Interviewer: What surface of the target does this binder cover?

Designer: The target is the toxin RelG from Actinomycetes. The binder, a nanobody, lies across a largely hydrophobic patch formed by helices and a neighbouring strand. The structures and binding effects are all computed rather than measured, and may be mistaken.

Interviewer: The target sequence is: MTWDVRFSDAALRGLDRLPVRIAQAVIEFITRTLPENPLRMSKPLQRDFEGLRSARRGDYRVFFSLNEEAGTLLVVRIAHRRDAYRPPAPTA

The starting nanobody is: ELQLVESGGGLVQAGGSLTVSCAASGRIFGLNNLAWSRQAPGKERELVAGISDGGSTYYADTVKGRFTISRDNAKNTLYLQMNSLKPEDTAMYYCAASYGNSISRLSSFNYWGQGTQVTVSG

Folding the sequences together gives this model.
């Protein structure tokens, strides 16, 4: 487990909109589970989201990028599945 | 919106003790890692101590054995007990919080307080 997990401002704002218990569960997934094998646990996104990957935690989707050189997993968006694939918000 | 407010700084004689505190307000959910950093005049900010929600701790070599980090999750408060203070410990002390997965890297912390001054004389 070598990925340094970081959050963009947009991802932090997404967490602030979630119910507290959901936000805690999503944070635990992002920091403990996802970094163990982010490629296996996510799918690449296309088109407006190209360069990002999406991982699932319940009804919520975590959009992130990997920087292999820096060893960084950057979370760029957290949204409910109903809203996750609407037109993209600005990335951090 | 998370806010961090430090308190408890002041002037203390060399060899003395002081406890600084950090009160967290706003949404405190899954802030699993907390830390203290400090910045002395003319120096870069350095990480002093960190603590995870599971109780794992990190201490900079310059403070090991003298400083103790602790947290009270019921009160959303972080503490730093500083013993055997030296003039070299004089600095602005900052509380920090992170959703990330490191307690030993300054760059992993997302939220910072405004700081509390600790001055060690003598």
């Amino acid at each position: 487990m070598t990925w340094d997990v970081r959050f963009s401002d947009a991802a932090l704002r997404g967490l602030d909109r979630l119910p507290v218990r959901i936000a805690q569960a999503v944070i635990e997934f992002i920091t403990r589970t996802l970094p163990e094998n982010p490629l296996r646990m996510s799918k690449p996104l296309q088109r407006d989201f190209e360069g990002l990957r999406s991982a699932r935690r319940g009804d919520y989707r975590v959009f992130f990028s990997l920087n292999e050189e820096a060893g960084t997993l950057l979370v760029v968006r957290i949204a409910h599945r109903r809203d996750a694939y609407r037109p993209p918000a600005p990335t951090a | 919106e998370l806010q961090l407010v430090e308190s408890g700084g002041g002037l203390v004689q060399a060899g003395g003790s002081l406890t600084v505190s950090c009160a967290a307000s706003g949404r405190i959910f899954g802030l699993n890692n907390l830390a203290w950093s400090r910045q002395a005049p003319g120096k870069e900010r350095e990480l002093v101590a960190g603590i995870s929600d599971g109780g794992s701790t990190y201490y900079a070599d310059t403070v090991k054995g003298r400083f103790t980090i602790s947290r009270d999750n019921a009160k959303n408060t972080l503490y730093l007990q500083m013993n055997s203070l030296k003039p070299e410990d004089t600095a602005m002390y900052y509380c920090a919080a992170s959703y990330g997965n490191s307690i030993s890297r300054l760059s992993s912390f997302n939220y910072w307080g405004q700081g509390t001054q600790v001055t060690v004389s003598g």

Numbering is sequential along each chain, with no antibody scheme. In the binder's CDR1 loop, R27 hydrogen-bonds to the backbone of target D16 and L18 and rests against D16. Is binding enhanced by R27→F?

Designer: No, it is predicted to diminish, and the complex has no reliable arrangement. Phenylalanine's side chain cannot donate hydrogen bonds, which probably matters where a helix ends and exposes its backbone carbonyls.

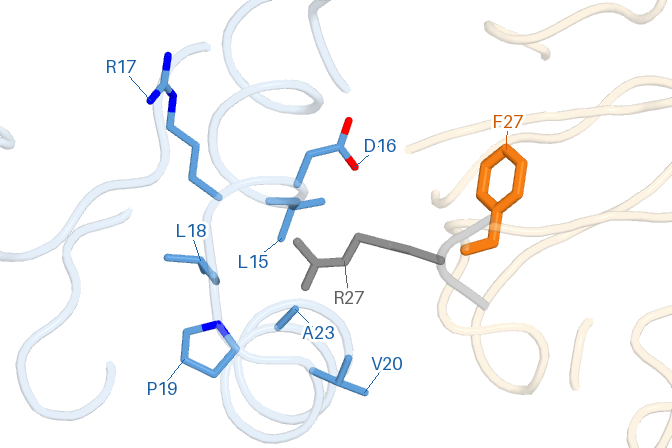
R27→F, with the old side chain gray, the new one orange, and target residues including D16 and L18 blue. These views use one predicted model apiece and draw its polar contacts as dashes; the text follows the consensus of the predictions, so the two can differ.

Interviewer: Next door, binder I28 has no stable contact with RelG. How's binding affected by I28→L?

Designer: Positively, in the prediction, so this candidate becomes the incumbent, the design to build on. L28 nestles against target L15, V20 and A23, perhaps because leucine branches farther from the backbone. Binder L31 gains contact with target Q24, while binder F29 leaves V20 and A23, and R27 stops resting against D16.

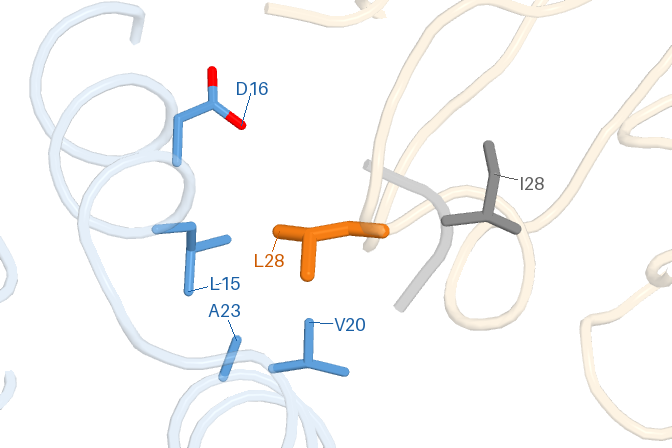
I28→L beside target L15, D16, V20 and A23.

Interviewer: L28 now covers those three hydrophobic residues, and Y99, in the binder's CDR3 loop, lies against target F7, L12, L15 and I27. Would L28→K + Y99→R help or hurt?

Designer: Hurt, and badly, as modelled. K28 trades target L15 for contact with D16 and hydrogen bonds to the D16 and L18 backbone, while binder R27 loses its bond to L18. R99 forms a salt bridge with D16 but gives up L15 and I27. Charges probably suit this greasy patch poorly, though the two effects aren't separated here.

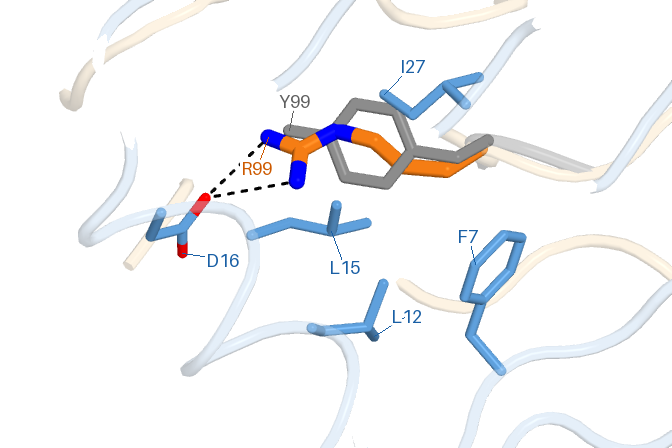
Y99→R among target F7, L12, L15, D16 and I27.

Interviewer: In CDR3, S102 grazes target D4, and S107 hydrogen-bonds to target R6. If the binder carried S102→N + S107→G, would binding get stronger?

Designer: Yes, it is expected to, and both mutations join the incumbent. N102 sits against D4, while G107 only brushes R6. Asparagine's longer reach or glycine's backbone freedom might help, but neither can be credited alone.

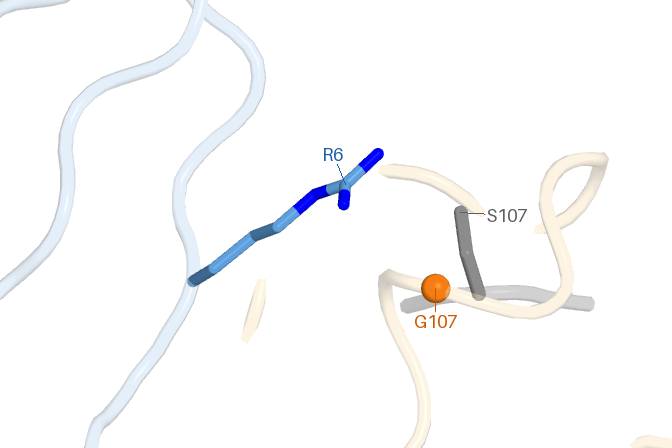
S107→G beside target R6.

Interviewer: Binder G100, also in CDR3, lightly touches target V5, F7 and T31. What's the effect of G100→F?

Designer: Negative, by a large predicted margin. F100 contacts V5, but binder N101 loses its hydrogen bonds to the backbone of target W3 and V5, and binder R27 loses one to L15. The ring probably crowds the loop away from the strand.

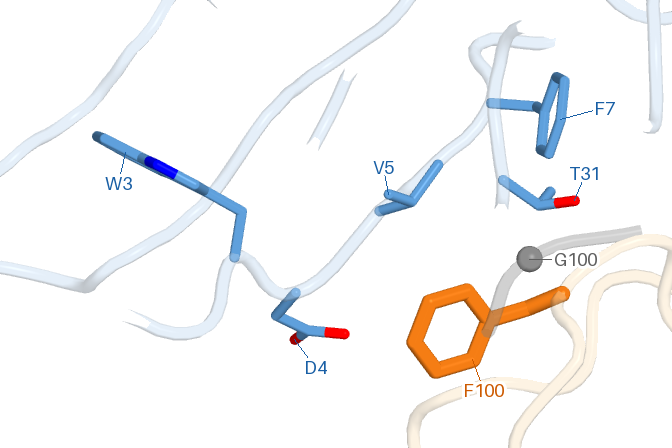
G100→F near target V5, F7 and T31.

Interviewer: Binder Y99 still lies against target F7, L12, L15 and I27. Is binding enhanced by Y99→R alone?

Designer: No, computed binding is diminished. Arginine again keeps F7 and L12 and pairs with target D16, while binder R27 loses its bond to the L15 backbone. The salt bridge apparently cannot repay the lost hydrophobic contact with L15 and I27.

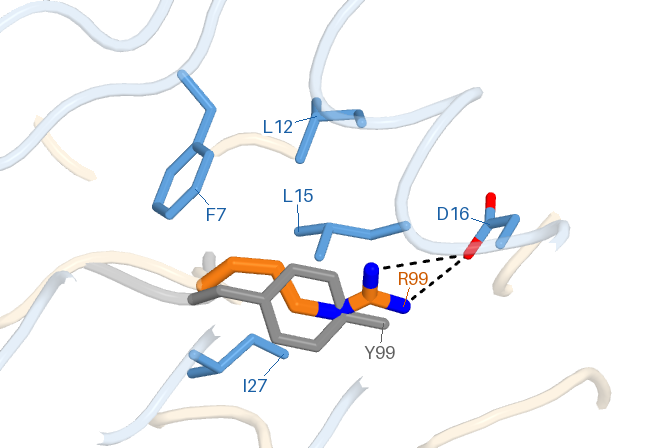
Y99→R with target F7, L12, L15, D16 and I27.

Interviewer: Binder N32, in CDR1, makes no lasting contact with the target. How's binding affected by N32→A?

Designer: Positively, with a large predicted gain, and the incumbent takes it on. A32 makes no lasting contact either, so its contacts don't explain the result. An effect on the loop's shape is possible, but that is conjecture.

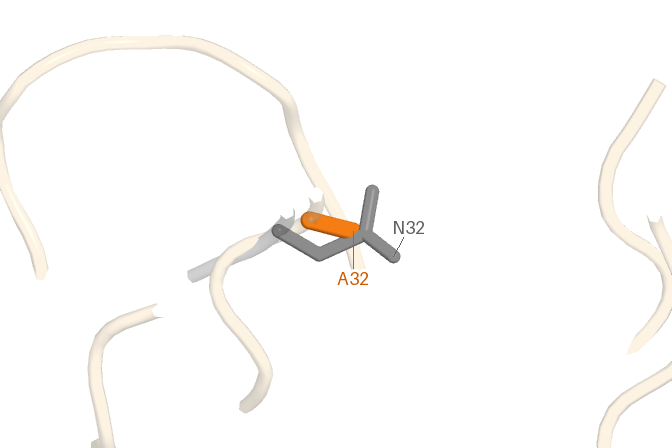
N32→A, with no target residue near enough to be drawn.

Interviewer: In this incumbent, CDR1's L31 touches target A23, Q24 and I27, and binder Y99 keeps its four hydrophobic partners. Would L31→Q + Y99→W help or hurt?

Designer: Hurt severely, the prediction says, leaving no trustworthy placement on RelG. Glutamine brings polarity to a mostly nonpolar contact, and tryptophan may be too broad for tyrosine's place. Either could be responsible.

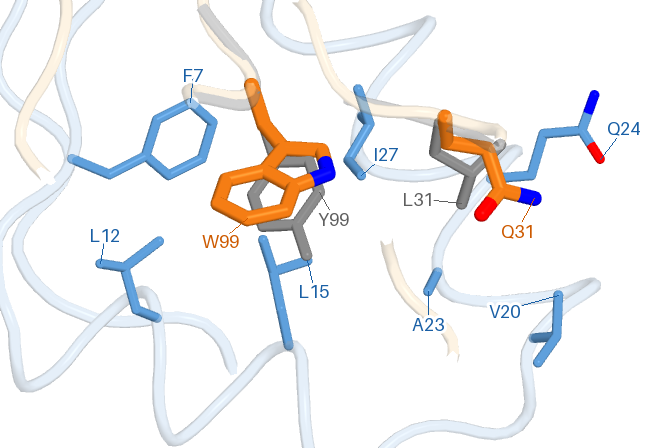
L31→Q + Y99→W laid onto the earlier design's pose, near target F7, L12, L15, A23, Q24 and I27.

Interviewer: CDR3's N101 hydrogen-bonds to the backbone of target W3 and V5, and leans on V5 and T31. With N101→W, would binding get stronger?

Designer: No, it is predicted to weaken greatly. W101 finds no steady partner, and binder S108 loses its hydrogen bond to target D4. Asparagine's small amide can both donate and accept hydrogen bonds, which likely suits the strand's edge better than a bulky ring does.

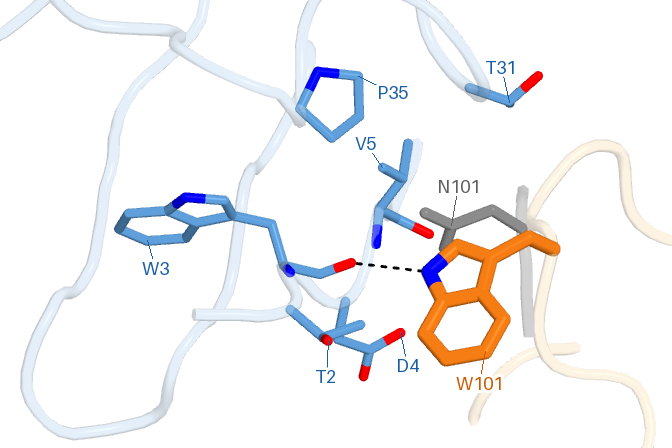
N101→W near target W3, D4, V5 and T31.

Interviewer: Binder L31 meets target A23, Q24 and I27, while CDR3's N110 bonds to the target's F7 backbone and touches L12. What's the effect of L31→Y + N110→L?

Designer: Negative, heavily so in the model, with no dependable binding geometry. Leucine's side chain cannot hydrogen-bond, and tyrosine may crowd the helix, but the blame can't be divided.

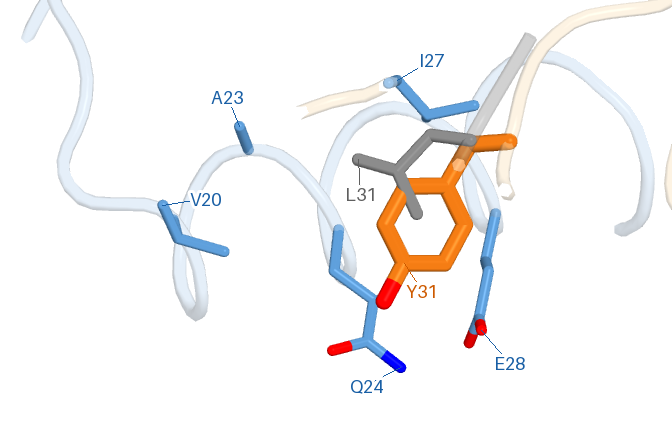
L31→Y beside target V20, A23, Q24, I27 and E28.

Interviewer: Return to binder N101, with its bonds to the target's W3 and V5 backbone. Is binding enhanced by N101→Y?

Designer: No, predicted binding is sharply diminished. Y101 merely skims target V5 and T31, both bonds are gone, and binder G107 loses a backbone hydrogen bond it makes to target R6 in the incumbent. A hydroxyl on a long ring seems no substitute for the compact amide.

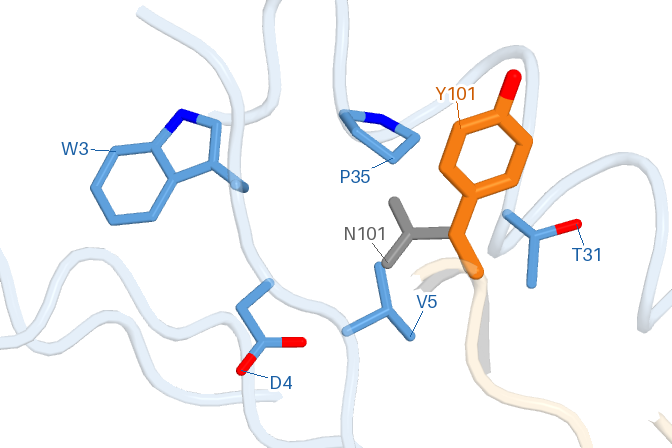
N101→Y near target W3, V5 and T31.

Interviewer: Binder Y99 covers target F7, L12, L15 and I27, and G100 just reaches V5, F7 and T31. How's binding affected by Y99→L + G100→K?

Designer: Very negatively, as computed, and the candidate's position on RelG is uncertain. Leucine may cover too little of the patch, or lysine may not fit where glycine does, as the phenylalanine result also suggests.

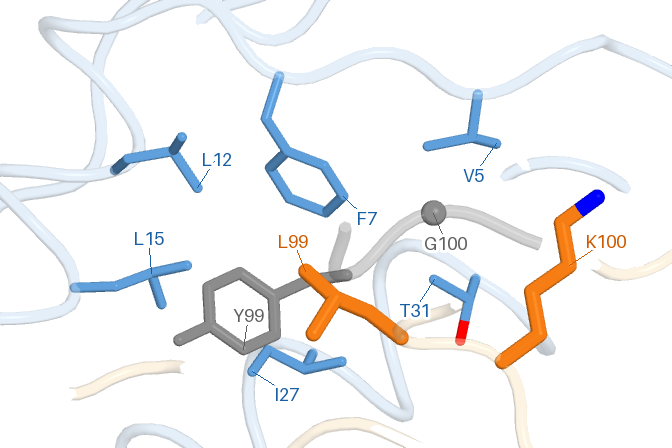
Y99→L + G100→K among target V5, F7, L12, L15, I27 and T31.

Interviewer: Aspartate is about the size of asparagine. Would N101→D, at the binder's link to the W3 and V5 backbone, help or hurt?

Designer: Hurt, by a wide predicted margin. D101 forms a salt bridge with target R32 in place of the backbone bonds, and binder S108 lets go of target D4. Size alone appears insufficient: aspartate lacks the amide's donor, and its charge may draw it elsewhere.

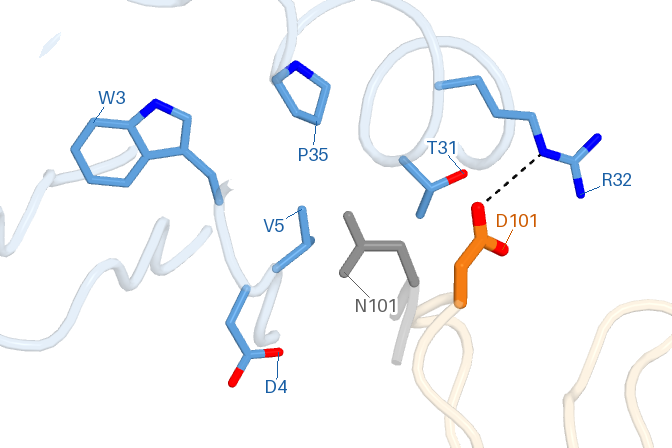
N101→D near target W3, V5, T31 and R32.

Interviewer: Binder N101 holds that same stretch of backbone, and G107 bonds through its own backbone to target R6. If the binder carried N101→W + G107→W, would binding get stronger?

Designer: No, it is expected to be far weaker. Here W101 does bond to the target's W3 backbone and touches T2 and V5, while W107 lies against R6. But the V5 bond is missing, and binder R105 and S108 lose their salt bridge and hydrogen bond to target D4. R105 also leaves the like charge of R6, yet the disrupted polar network probably outweighs that relief.

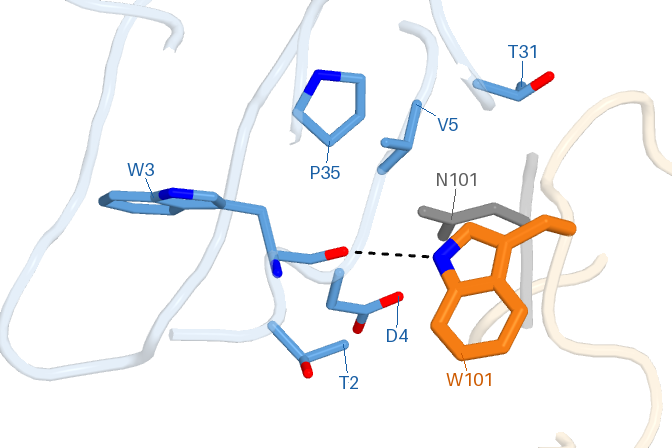
N101→W beside target T2, W3, D4 and V5.

Interviewer: Binder R27 still bonds to the backbone of target D16 and L18. What's the effect of R27→I?

Designer: Negative, and the predicted drop is large. The isoleucine has no stable contact, binder L28 loses target L15, and binder L31 loses target A23. Arginine's bonds may hold CDR1 where its leucines can reach the helices.

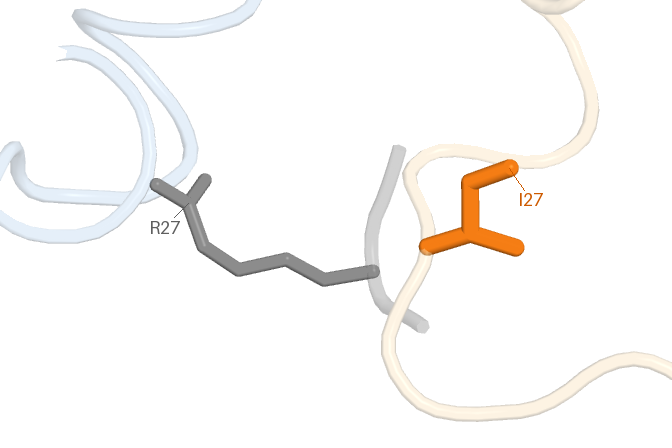
R27→I, with the old binder laid onto the new pose and no target residue near enough to be drawn.

Interviewer: CDR3's S108 hydrogen-bonds to target D4. Is binding enhanced by S108→Y?

Designer: No, modelled binding is diminished. Y108 keeps the bond and presses against target D4 and R6, and binder N101 also gains contact with D4. However, binder R105 loses its salt bridge to D4, and in CDR1, L28 loses target L15 and L31 loses target A23. Accommodating the ring may shift the wider interface.

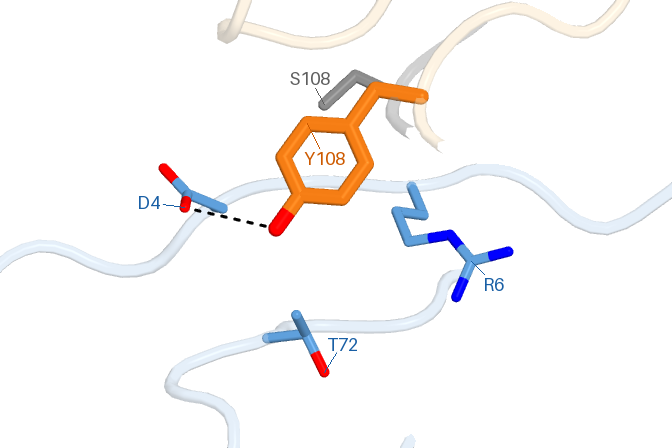
S108→Y beside target D4, R6 and T72.

Interviewer: Binder G107 has that backbone hydrogen bond to target R6. How's binding affected by G107→E?

Designer: It isn't, really, in the prediction, so the incumbent stays. E107 only grazes R6, with neither the hydrogen bond nor a salt bridge. That suggests this particular bond is dispensable.

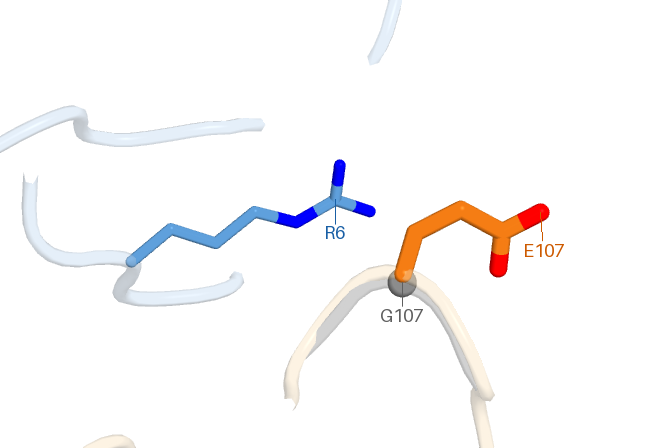
G107→E beside target R6.

Interviewer: Would R27→G, where the binder bonds to the target's D16 and L18 backbone, help or hurt?

Designer: It is predicted to hurt a great deal. G27 makes no steady contact, binder E1 loses its backbone bond to target D16, and binder L28 slips off target L15 and V20. As with phenylalanine and isoleucine, the likely cause is the absence of a long hydrogen-bond donor.

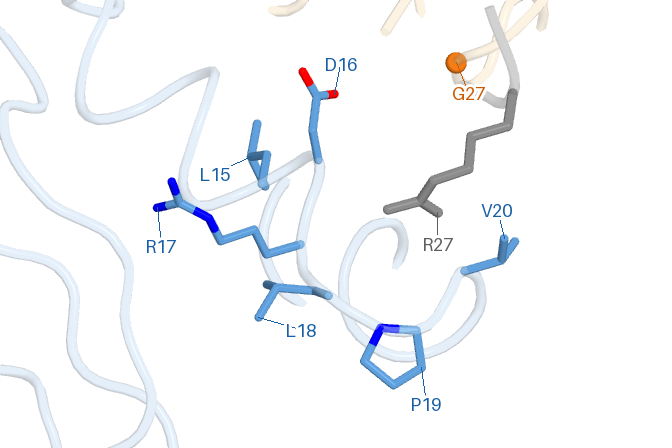
R27→G near target L15, D16, L18 and V20.

Interviewer: Binder L31 rests on target A23, Q24 and I27, and binder N110 bonds to the target's F7 backbone and lies against L12. If the binder carried L31→E + N110→W, would binding get stronger?

Designer: No, it is predicted to become much weaker, and the candidate cannot be placed reliably on RelG. Glutamate may be poorly tolerated on that mostly nonpolar surface, and tryptophan may be too bulky to reproduce asparagine's bond. Their separate effects are unknown.

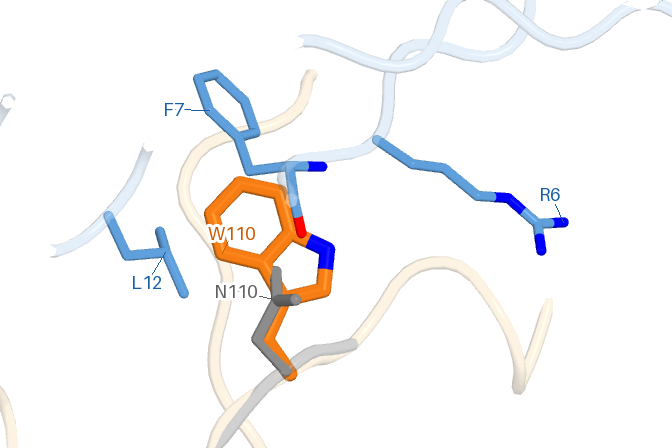
N110→W, with the variant laid onto the earlier design's pose, near target R6, F7 and L12.

Interviewer: Which design is best overall?

Designer: The one carrying I28→L + N32→A + S102→N + S107→G. It is predicted to bind far better than the start, with a confidently modelled interface. Its sequence is: ELQLVESGGGLVQAGGSLTVSCAASGRLFGLANLAWSRQAPGKERELVAGISDGGSTYYADTVKGRFTISRDNAKNTLYLQMNSLKPEDTAMYYCAASYGNNISRLGSFNYWGQGTQVTVSG

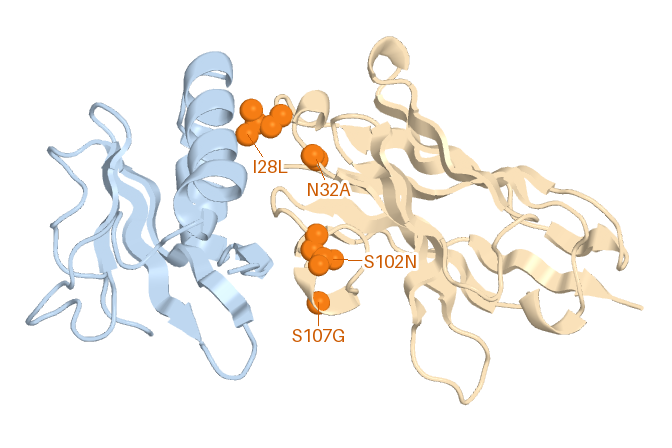
The whole final complex, with the target pale blue, the binder pale orange, and side chains that differ from the start as orange spheres.

Interviewer: What does RelG want from a binder?

Designer: Over the helices, the predictions favor hydrophobic cover: leucines at binder positions 28 and 31, and tyrosine at 99, although L31 is only ever changed alongside another residue. Around that patch they favor hydrogen bonds to the target's backbone, from arginine at 27, asparagine at 101 and, less certainly, asparagine at 110.

They also favor a compact binder surface along the strand, with glycine at 100 and serine at 108, leaving R105 paired with target D4. Alanine at 32 is preferred for unclear reasons, and N102 and G107 are favored as a pair, though 107 tolerates glutamate. The predictions argue against crowding the strand with large rings, and against trading backbone hydrogen bonds or hydrophobic contact for a new salt bridge.